A tyrosine on a helix of the target, a PAS domain S-box protein, lay at the center of the site modelled with an antibody Fv. All structures and binding effects described here were inferred by computation, and none was measured.

Target sequence: MLELAVVMNAQGVVEEWTPPAVEFFGFSAEEAVGKSLGDLIVPEALRPYHDMGFKRYVQTRQAHCVGFVVEIEALHKDGRLVPIEMKILPTEASEDLLFQAHIRRLTPES

Starting Fv: VH: QVQLVESGGGVVQPGRSLRLSCAASGFTISDYFMHWVRQTTGKGLEWVAIISDDGDDKYYADSVKGRLTISRDNSKNTLYLQMNSLRVEDTALYYCARGMPGGYDWLGALDIWGQGTMVTVSS VL: DIQMTQSPSTLSASVGDRVTITCRASQSVFSYLAWYQQKPGKAPNLLIYKANRLQSGVPSRFSGSGSGTEFTLTISSLQPDDFATYYCQQNLLPETFGQGTRVEIK

Predicted structure:
Amino acid sequence: MLELAVVMNAQGVVEEWTPPAVEFFGFSAEEAVGKSLGDLIVPEALRPYHDMGFKRYVQTRQAHCVGFVVEIEALHKDGRLVPIEMKILPTEASEDLLFQAHIRRLTPES
Amino acid sequence: QVQLVESGGGVVQPGRSLRLSCAASGFTISDYFMHWVRQTTGKGLEWVAIISDDGDDKYYADSVKGRLTISRDNSKNTLYLQMNSLRVEDTALYYCARGMPGGYDWLGALDIWGQGTMVTVSS
Amino acid sequence: DIQMTQSPSTLSASVGDRVTITCRASQSVFSYLAWYQQKPGKAPNLLIYKANRLQSGVPSRFSGSGSGTEFTLTISSLQPDDFATYYCQQNLLPETFGQGTRVEIK
Repeated sequence: MLELAVVMNAQGVVEEWTPPAVEFFGFSAEEAVGKSLGDLIVPEALRPYHDMGFKRYVQTRQAHCVGFVVEIEALHKDGRLVPIEMKILPTEASEDLLFQAHIRRLTPES
Repeated sequence: QVQLVESGGGVVQPGRSLRLSCAASGFTISDYFMHWVRQTTGKGLEWVAIISDDGDDKYYADSVKGRLTISRDNSKNTLYLQMNSLRVEDTALYYCARGMPGGYDWLGALDIWGQGTMVTVSS
Repeated sequence: DIQMTQSPSTLSASVGDRVTITCRASQSVFSYLAWYQQKPGKAPNLLIYKANRLQSGVPSRFSGSGSGTEFTLTISSLQPDDFATYYCQQNLLPETFGQGTRVEIK
């Protein structure tokens, strides 16, 4: 799987965890929904930067129409690190403030 | 020309306060996380603090927590360090420094430094 | 706090030599490691960020490698301008620097 999307709220809490995300990260939807995305897939030592960056993006999202984009080594459920690009954008389809995280695996060939 | 200029250093007695300023020119600090780093011959380089681009998130080294406060005024393009309850071990050359821009790509790497302002804490 | 240990503390080399400086972290810092050069009386200058990315304007003779707990800075052919002290810095919170490596010309 080279690209997938999950849904989260303004606090970064997962609301939708797709079958591609299960395959990619190993967490089931039951394990992921209701948890912070940062707590699931961002190494603990990087979480302050993730939290600062996402909070800034949520507060200023109208001025940043291209989204919140990061490249990190994300955690799989088994503890291994997977290099990814993650692009977070607000959803247009809900009165609730929701965000889609678009995730793709980074490879030397890409 | 991109530049950071620190000021406000001096000689003070233990227990007193100082406020350092860092004036930026050639770029807009509101786009960047900003840092203070200090240097002594005994301890070398020591990171002191970081402040997010909007000023809402701040982190400190354990050695200064509760005594030093980082802040910024983006409308004046200026970074500050309020130094209270100063100790002899706070004696150092204090640099302000710019964090690299972008998401996680700004993790701690410091691409622009000032020349520093000297703080000496002695009786 | 993550401790950063550089080796060697002092290195003597001739112009043209390949110079390697190592930096070891007490726990994984992933790729979040920067290298700086500092000359006497001057502020540090960023050489390498994210372990292996060369900062704009830095000569290509400088390179970085490593991840996790062990990192190297390499100067492929030492030049007279490279007399300096070199510091590594891990970029996780709280950030920490290595103790420095002073490079001297023989």

Numbering is sequential along each chain; binder residues carry VH or VL, and unprefixed residues belong to the target. At the start, the central Tyr49 was surrounded by VH Tyr104, VH Trp106 and VH Leu107 of CDR-H3 and by VL Leu93 of CDR-L3. CDR-L1 covered a hydrophobic patch of Pro43, Leu46 and Leu81, while Lys55, Arg56 and Glu71 formed salt bridges with the binder.

In step 1, following VH F33D/VL L92M, the complex was predicted to be about equally stable. In CDR-H1, VH Asp33 traded the phenylalanine's packing against Met52 for a salt bridge to Arg56. In CDR-L3, VL Met92 covered Ala45 and Leu46 as the leucine had. Gains and losses may have balanced, and the starting Fv remained the working design.

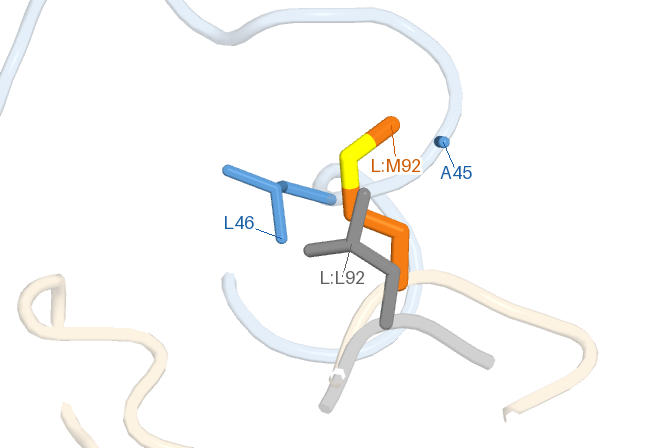
VL L92M beside Ala45 and Leu46, with the old side chain in gray, the new one in orange and target residues in blue. Each close-up shows one of several predicted models, with close polar atoms joined by dashes; the description keeps to bonds found in a majority of the models.

In step 2, the VH G102D/VL Y32F variant ranked far higher for predicted binding when benchmarked against the working design. VH position 102, in CDR-H3, made no lasting target contact before or after. VL Phe32, in CDR-L1, lay against Leu46 as the tyrosine had, and VL Asn91 lost its backbone hydrogen bond to Tyr49. Removing a hydroxyl may have suited the hydrophobic patch, but neither substitution was tested alone. Both were carried forward.

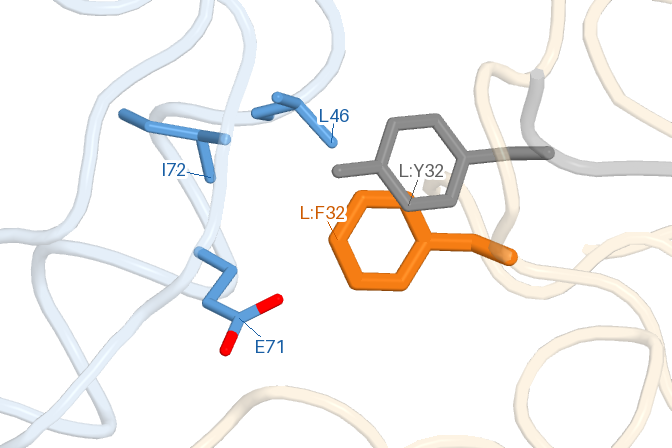
VL Y32F with Leu46, Glu71 and Ile72.

Introducing VH D56Q/VH L107F in step 3 was predicted to lower binding sharply. The neutral VH Gln56 gave up a CDR-H2 salt bridge to Lys55, and VH Phe107 only grazed Tyr49, against which the leucine had packed. VH Tyr104 also lost Ile72, suggesting that the bulkier ring disturbed the seating of CDR-H3. The pair was discarded.

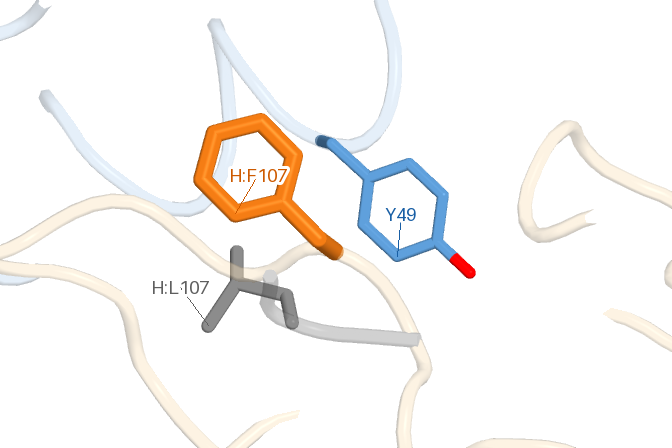
VH L107F near Tyr49, with the old binder laid onto the new pose.

The binder with VL F32Y/VL K50Y, in step 4, was predicted to underperform the working design. The restored VL Tyr32 still met Leu46, while VL Tyr50 in CDR-L2 merely brushed Glu71 and Ile72. VH Tyr104 left Ile72 and reached Gly53, Phe54 and Ile88, and VH Leu107 lost Tyr49, so the cost may have arisen indirectly in CDR-H3.

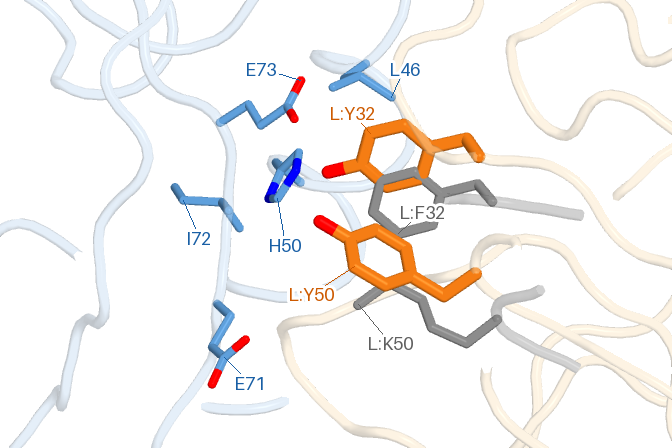
VL F32Y/VL K50Y with Leu46, His50, Glu71, Ile72 and Glu73.

For the VH I50M/VL F30M variant of step 5, computed affinity fell steeply relative to the working design. VH Met50, in CDR-H2, kept the isoleucine's contact with Tyr49 and added Met52. In CDR-L1, VL Met30 retained Leu46 and Glu73 but lost Pro43 and Leu81, and VH Tyr104 again lost Ile72. A flexible chain probably covered the hydrophobic patch less well than a broad ring.

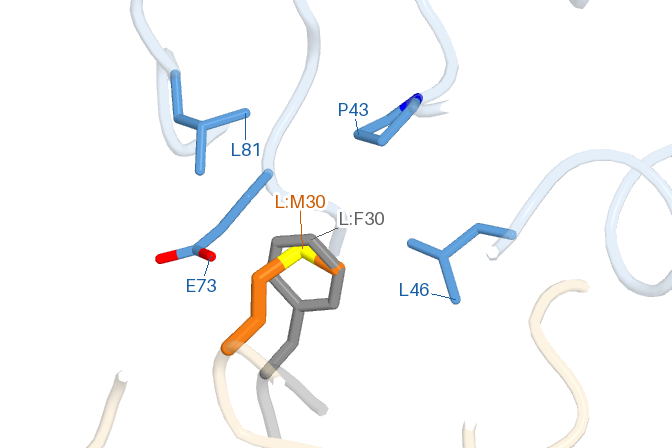
VL F30M with Pro43, Leu46, Glu73 and Leu81.

In step 6, the modelled interaction between the target and the VH P101G/VH D105S variant suffered. Neither CDR-H3 position engaged the target consistently before or after, yet VH Tyr104 lost its packing with His50, Val70 and Ile72. The replaced residues may have helped shape the loop that presented this tyrosine.

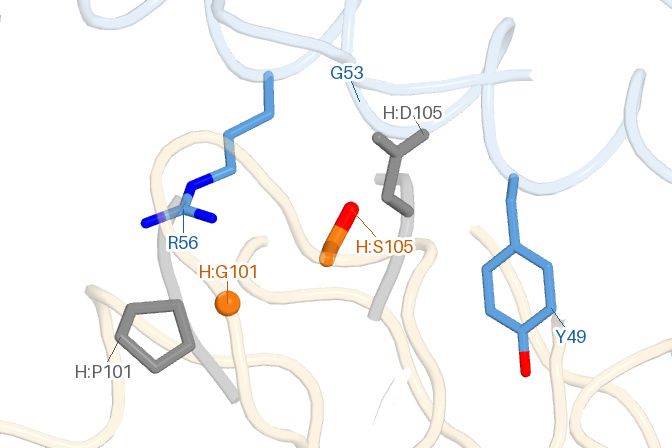
VH P101G/VH D105S near Tyr49, Gly53 and Arg56, with the old binder laid onto the new pose.

Following VH D31N/VH P101I in step 7, the complex was predicted to be much less stable. VH Asn31, in CDR-H1, made a backbone hydrogen bond to Arg56, which the aspartate had scarcely reached, and VH Ile101 added packing against the same arginine. However, VH Tyr104 moved from His50, Val70 and Ile72 to Arg56 and Tyr57. Both variants lacking VH Pro101 thus displaced the tyrosine, consistent with a structural role for the proline.

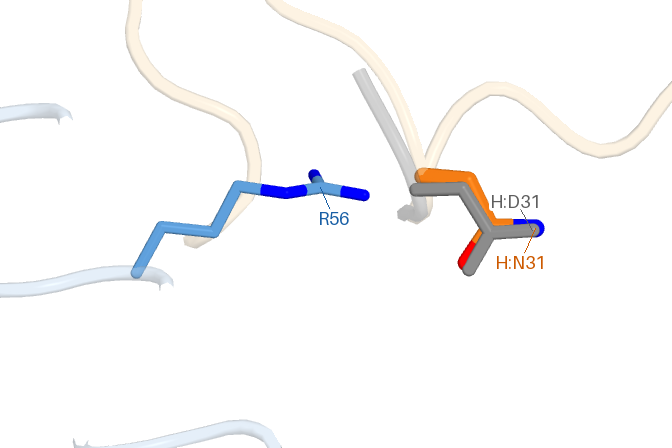
VH D31N beside Arg56.

Benchmarked against the working design in step 8, the VH Y104I/VH G108T variant ranked lower for predicted binding. VH Ile104 still touched His50 and Val70 but lacked the tyrosine's packing with Tyr49 and Ile72 and its hydrogen bond to His50. In the same loop, VH Thr108 lost the glycine's backbone hydrogen bond to Tyr49. The shorter, nonpolar isoleucine plausibly spanned the gap between helix and strand less well.

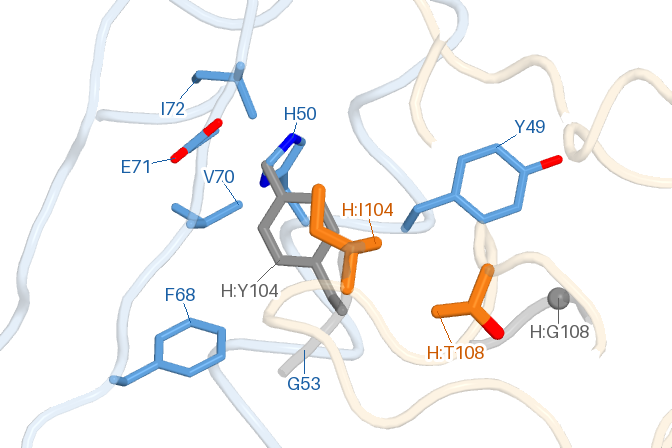
VH Y104I/VH G108T with target residues including Tyr49, His50, Val70 and Ile72.

Introducing VH G108S/VL N91L in step 9 was expected to raise binding. VH Gly108 had formed a backbone hydrogen bond to Tyr49 and VL Asn91 had lightly touched it, whereas neither replacement held a target contact. The pose shifted, and VL Phe30 gained Ala45. The benefit may have come from this reseating, and the hydrogen bond appeared dispensable. Both substitutions entered the working design.

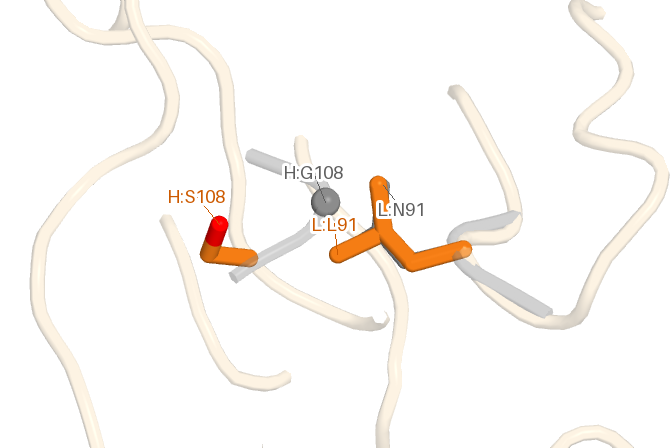
VH G108S/VL N91L, with the old binder laid onto the new pose and no target residue close enough to be drawn.

In step 10, the binder with VH W106L/VL F32Y was predicted to underperform the working design by a wide margin. VH Trp106 had rested against Tyr49 and Met52, and VL Phe32 against Leu46. The variant could not be placed reliably on the target, so its contacts were unknown. Loss of the large indole surface along the helix was one possible cause.

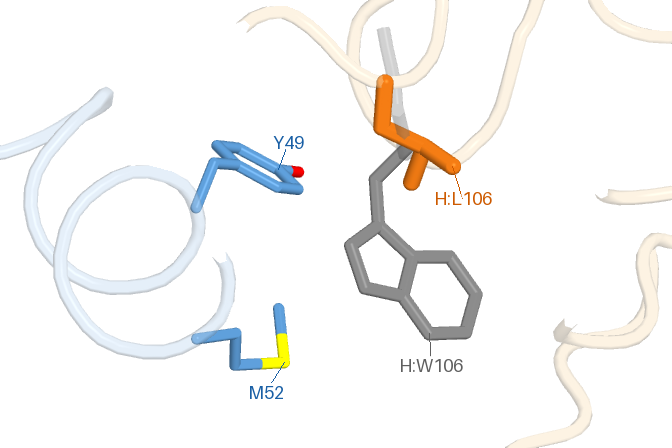
VH W106L near Tyr49 and Met52, with the variant laid onto the earlier design's pose.

For the VH G103S/VL F30L variant of step 11, predicted affinity fell markedly. VH Gly103, in CDR-H3, had skimmed the strand at Phe68, Val69 and Val70, while VL Phe30 had covered Pro43, Ala45, Leu46 and Leu81. No dependable binding geometry emerged, so poorer coverage of that patch by leucine remained a conjecture.

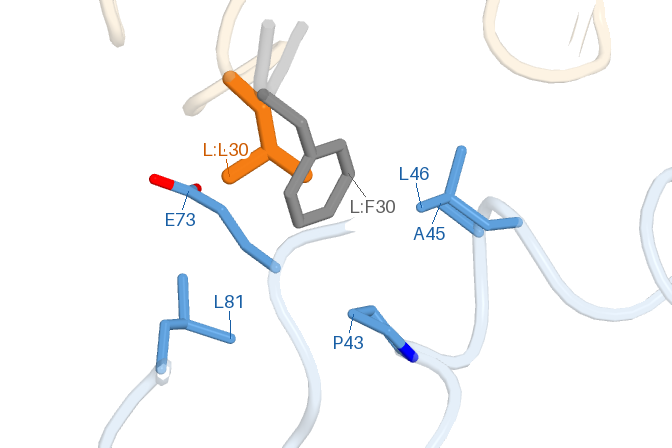
VL F30L with Pro43, Ala45, Leu46, Glu73 and Leu81.

The computed interaction between the target and the VH G103W/VH Y104L variant, in step 12, suffered greatly. In a shifted pose, VH Trp103 packed against Gly53, Phe54, Phe68, Val70 and Ile88 and hydrogen-bonded to the Gly53 backbone. VH Leu104 kept Tyr49 and Val70 but lost Phe68, Ile72 and His50, including the hydrogen bond. The extensive new tryptophan contacts apparently did not make up for the missing tyrosine or the altered pose.

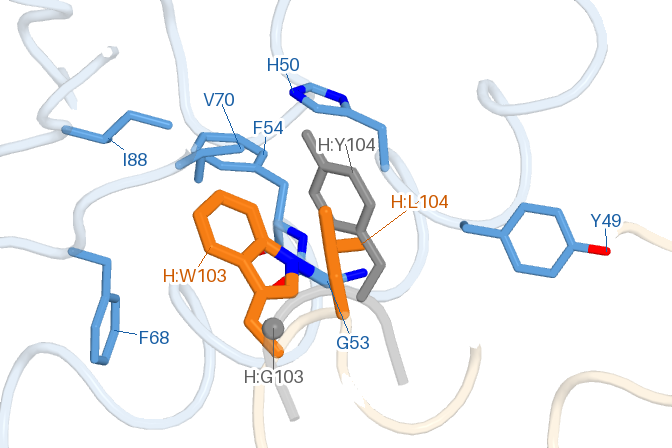
VH G103W/VH Y104L with Tyr49, His50, Gly53, Phe54, Phe68, Val70 and Ile88, the old binder being laid onto the new pose.

Following VH F33G/VL F30M in step 13, the modelled complex was far less stable. VH Phe33 had by then come to lie against Arg56, a contact that glycine did not replace. VL Met30 held only Leu46, releasing Pro43, Ala45 and Leu81. Aromatic packing was lost on both chains, and either loss could have contributed.

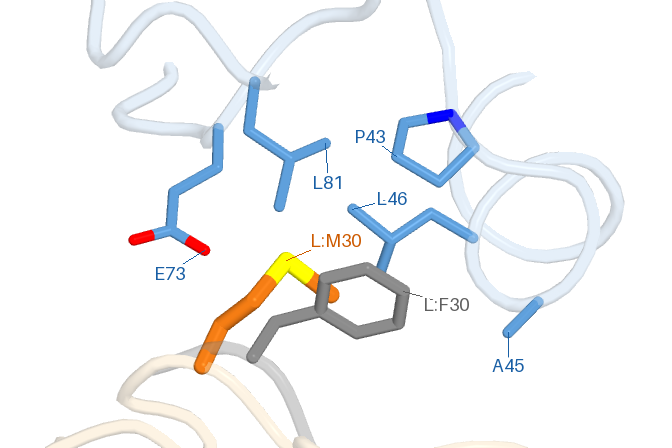
VL F30M with Pro43, Ala45, Leu46, Glu73 and Leu81.

In step 14, the VL F32Y/VL K50S variant ranked far below the working design for predicted binding. VL Tyr32 kept Leu46, VL Ser50 lost the lysine's marginal contact with Glu71, and VL Phe30 lost Ala45. These small changes did not explain the size of the drop. Every return to VL Tyr32 had fared worse, although always alongside another substitution.

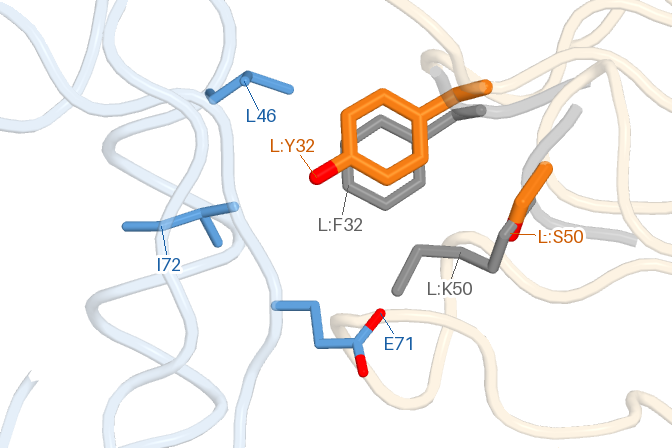
VL F32Y/VL K50S with Leu46, Glu71 and Ile72.

Introducing VL N52Y/VL E95R in step 15 was predicted to raise binding. In CDR-L2, VL Tyr52 hydrogen-bonded to Glu71, which the shorter asparagine had not reached. VL position 95, in CDR-L3, had no persistent target contact with either charge, and VL Arg53 came close to the like-charged Arg104. The new hydrogen bond offered a plausible explanation, though an effect of the charge reversal could not be excluded. Both substitutions were retained.

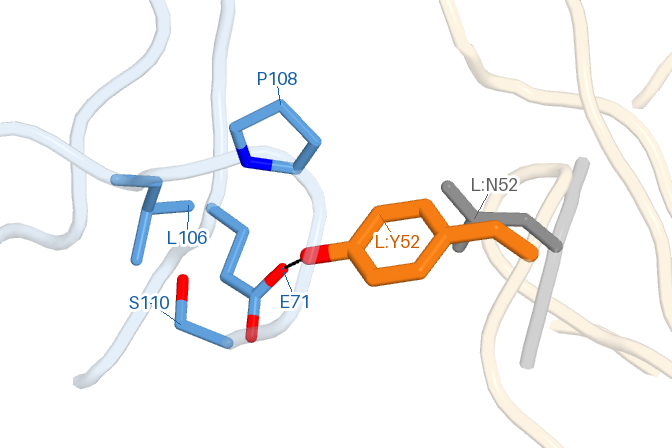
VL N52Y with Glu71, Leu106, Pro108 and Ser110.

The binder with VH D53E/VL F30M, in step 16, was expected to underperform the working design severely. VH Glu53 preserved the CDR-H2 salt bridge to Arg56. VL Met30 again kept only Leu46 of the hydrophobic patch, and VL Ser31 lost a hydrogen bond to Glu73. Because the VH substitution was conservative, the missing ring was the likelier cause.

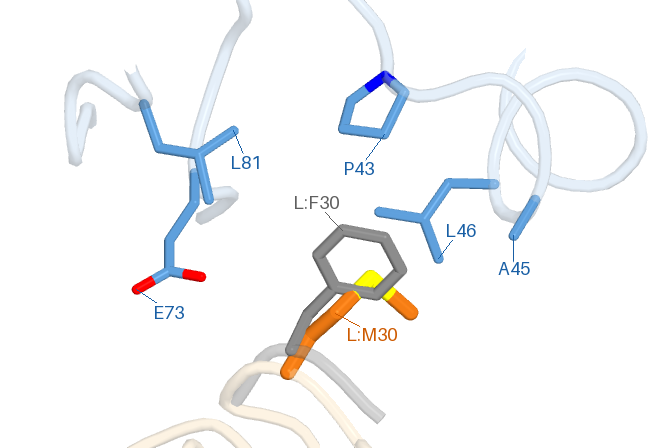
VL F30M beside Pro43, Ala45, Leu46, Glu73 and Leu81.

For the VH D53S/VH G103N variant of step 17, predicted affinity stayed roughly level. VH Ser53 forfeited the salt bridge to Arg56. VH Asn103 hydrogen-bonded to the Val69 backbone, as the glycine had, and added packing against Phe68, while VL Arg53 no longer lay close to Arg104. These effects may have offset one another, and the working design was unchanged.

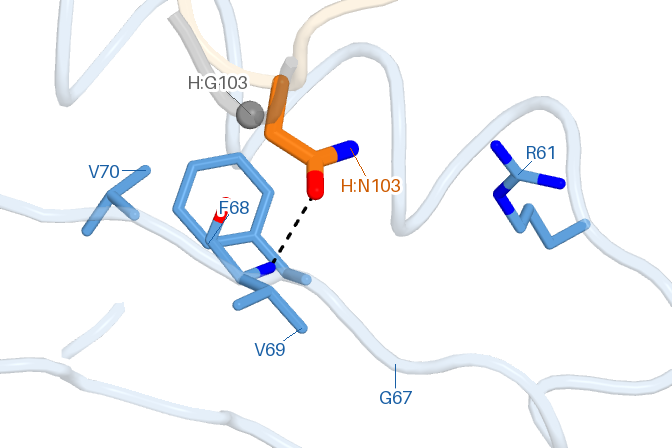
VH G103N with Arg61, Gly67, Phe68, Val69 and Val70.

The best design overall came from step 15 and carried VH G102D/G108S and VL Y32F/N52Y/N91L/E95R. It ranked far above the starting Fv for predicted binding, and its interface was modelled with confidence.

Final Fv: VH: QVQLVESGGGVVQPGRSLRLSCAASGFTISDYFMHWVRQTTGKGLEWVAIISDDGDDKYYADSVKGRLTISRDNSKNTLYLQMNSLRVEDTALYYCARGMPDGYDWLSALDIWGQGTMVTVSS VL: DIQMTQSPSTLSASVGDRVTITCRASQSVFSFLAWYQQKPGKAPNLLIYKAYRLQSGVPSRFSGSGSGTEFTLTISSLQPDDFATYYCQQLLLPRTFGQGTRVEIK

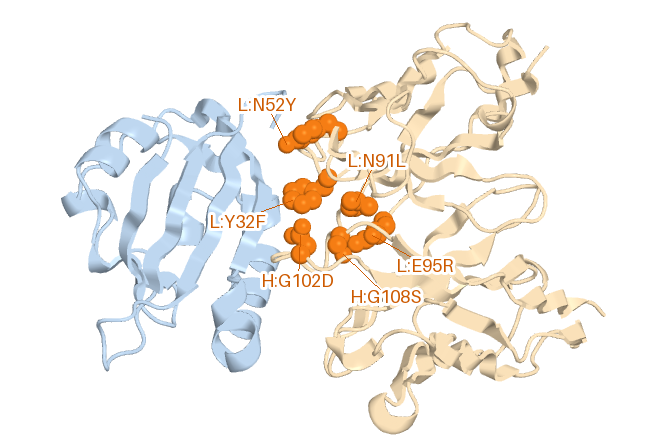
The whole final complex, with the target in pale blue, the binder in pale orange and side chains that differ from the start as orange spheres.

The predictions favored an aromatic core around Tyr49. VH Tyr104 linked Tyr49 and His50 on the helix to Phe68, Val70 and Ile72 on the strand, combining ring packing with a hydrogen bond to His50. VH Trp106, VH Leu107 and VL Leu93 completed the hydrophobic surround of Tyr49. The adjoining patch was best served by phenylalanine at VL 30, spanning Pro43, Ala45, Leu46 and Leu81, and probably by phenylalanine at VL 32.

At the rim, the favored design offered complementary polar groups: VL Tyr52 and VL Arg53 for Glu71, VL Ser31 for Glu73, and VH Asp53 and VH Asp105 for Arg56, although the VH Asp53 bridge appeared replaceable. Either glycine or asparagine at VH 103 could bond to the Val69 backbone.

The predictions disfavored variants with aliphatic residues at VL 30, VH 104 or VH 106, a bulky ring at VH 103 or VH 107, or a replacement for VH Pro101. Every variant in which VH 104 lost Ile72 ranked lower, whatever contacts it gained elsewhere. Because substitutions came in pairs, these preferences remained inferences, best supported where a pattern recurred with different partners.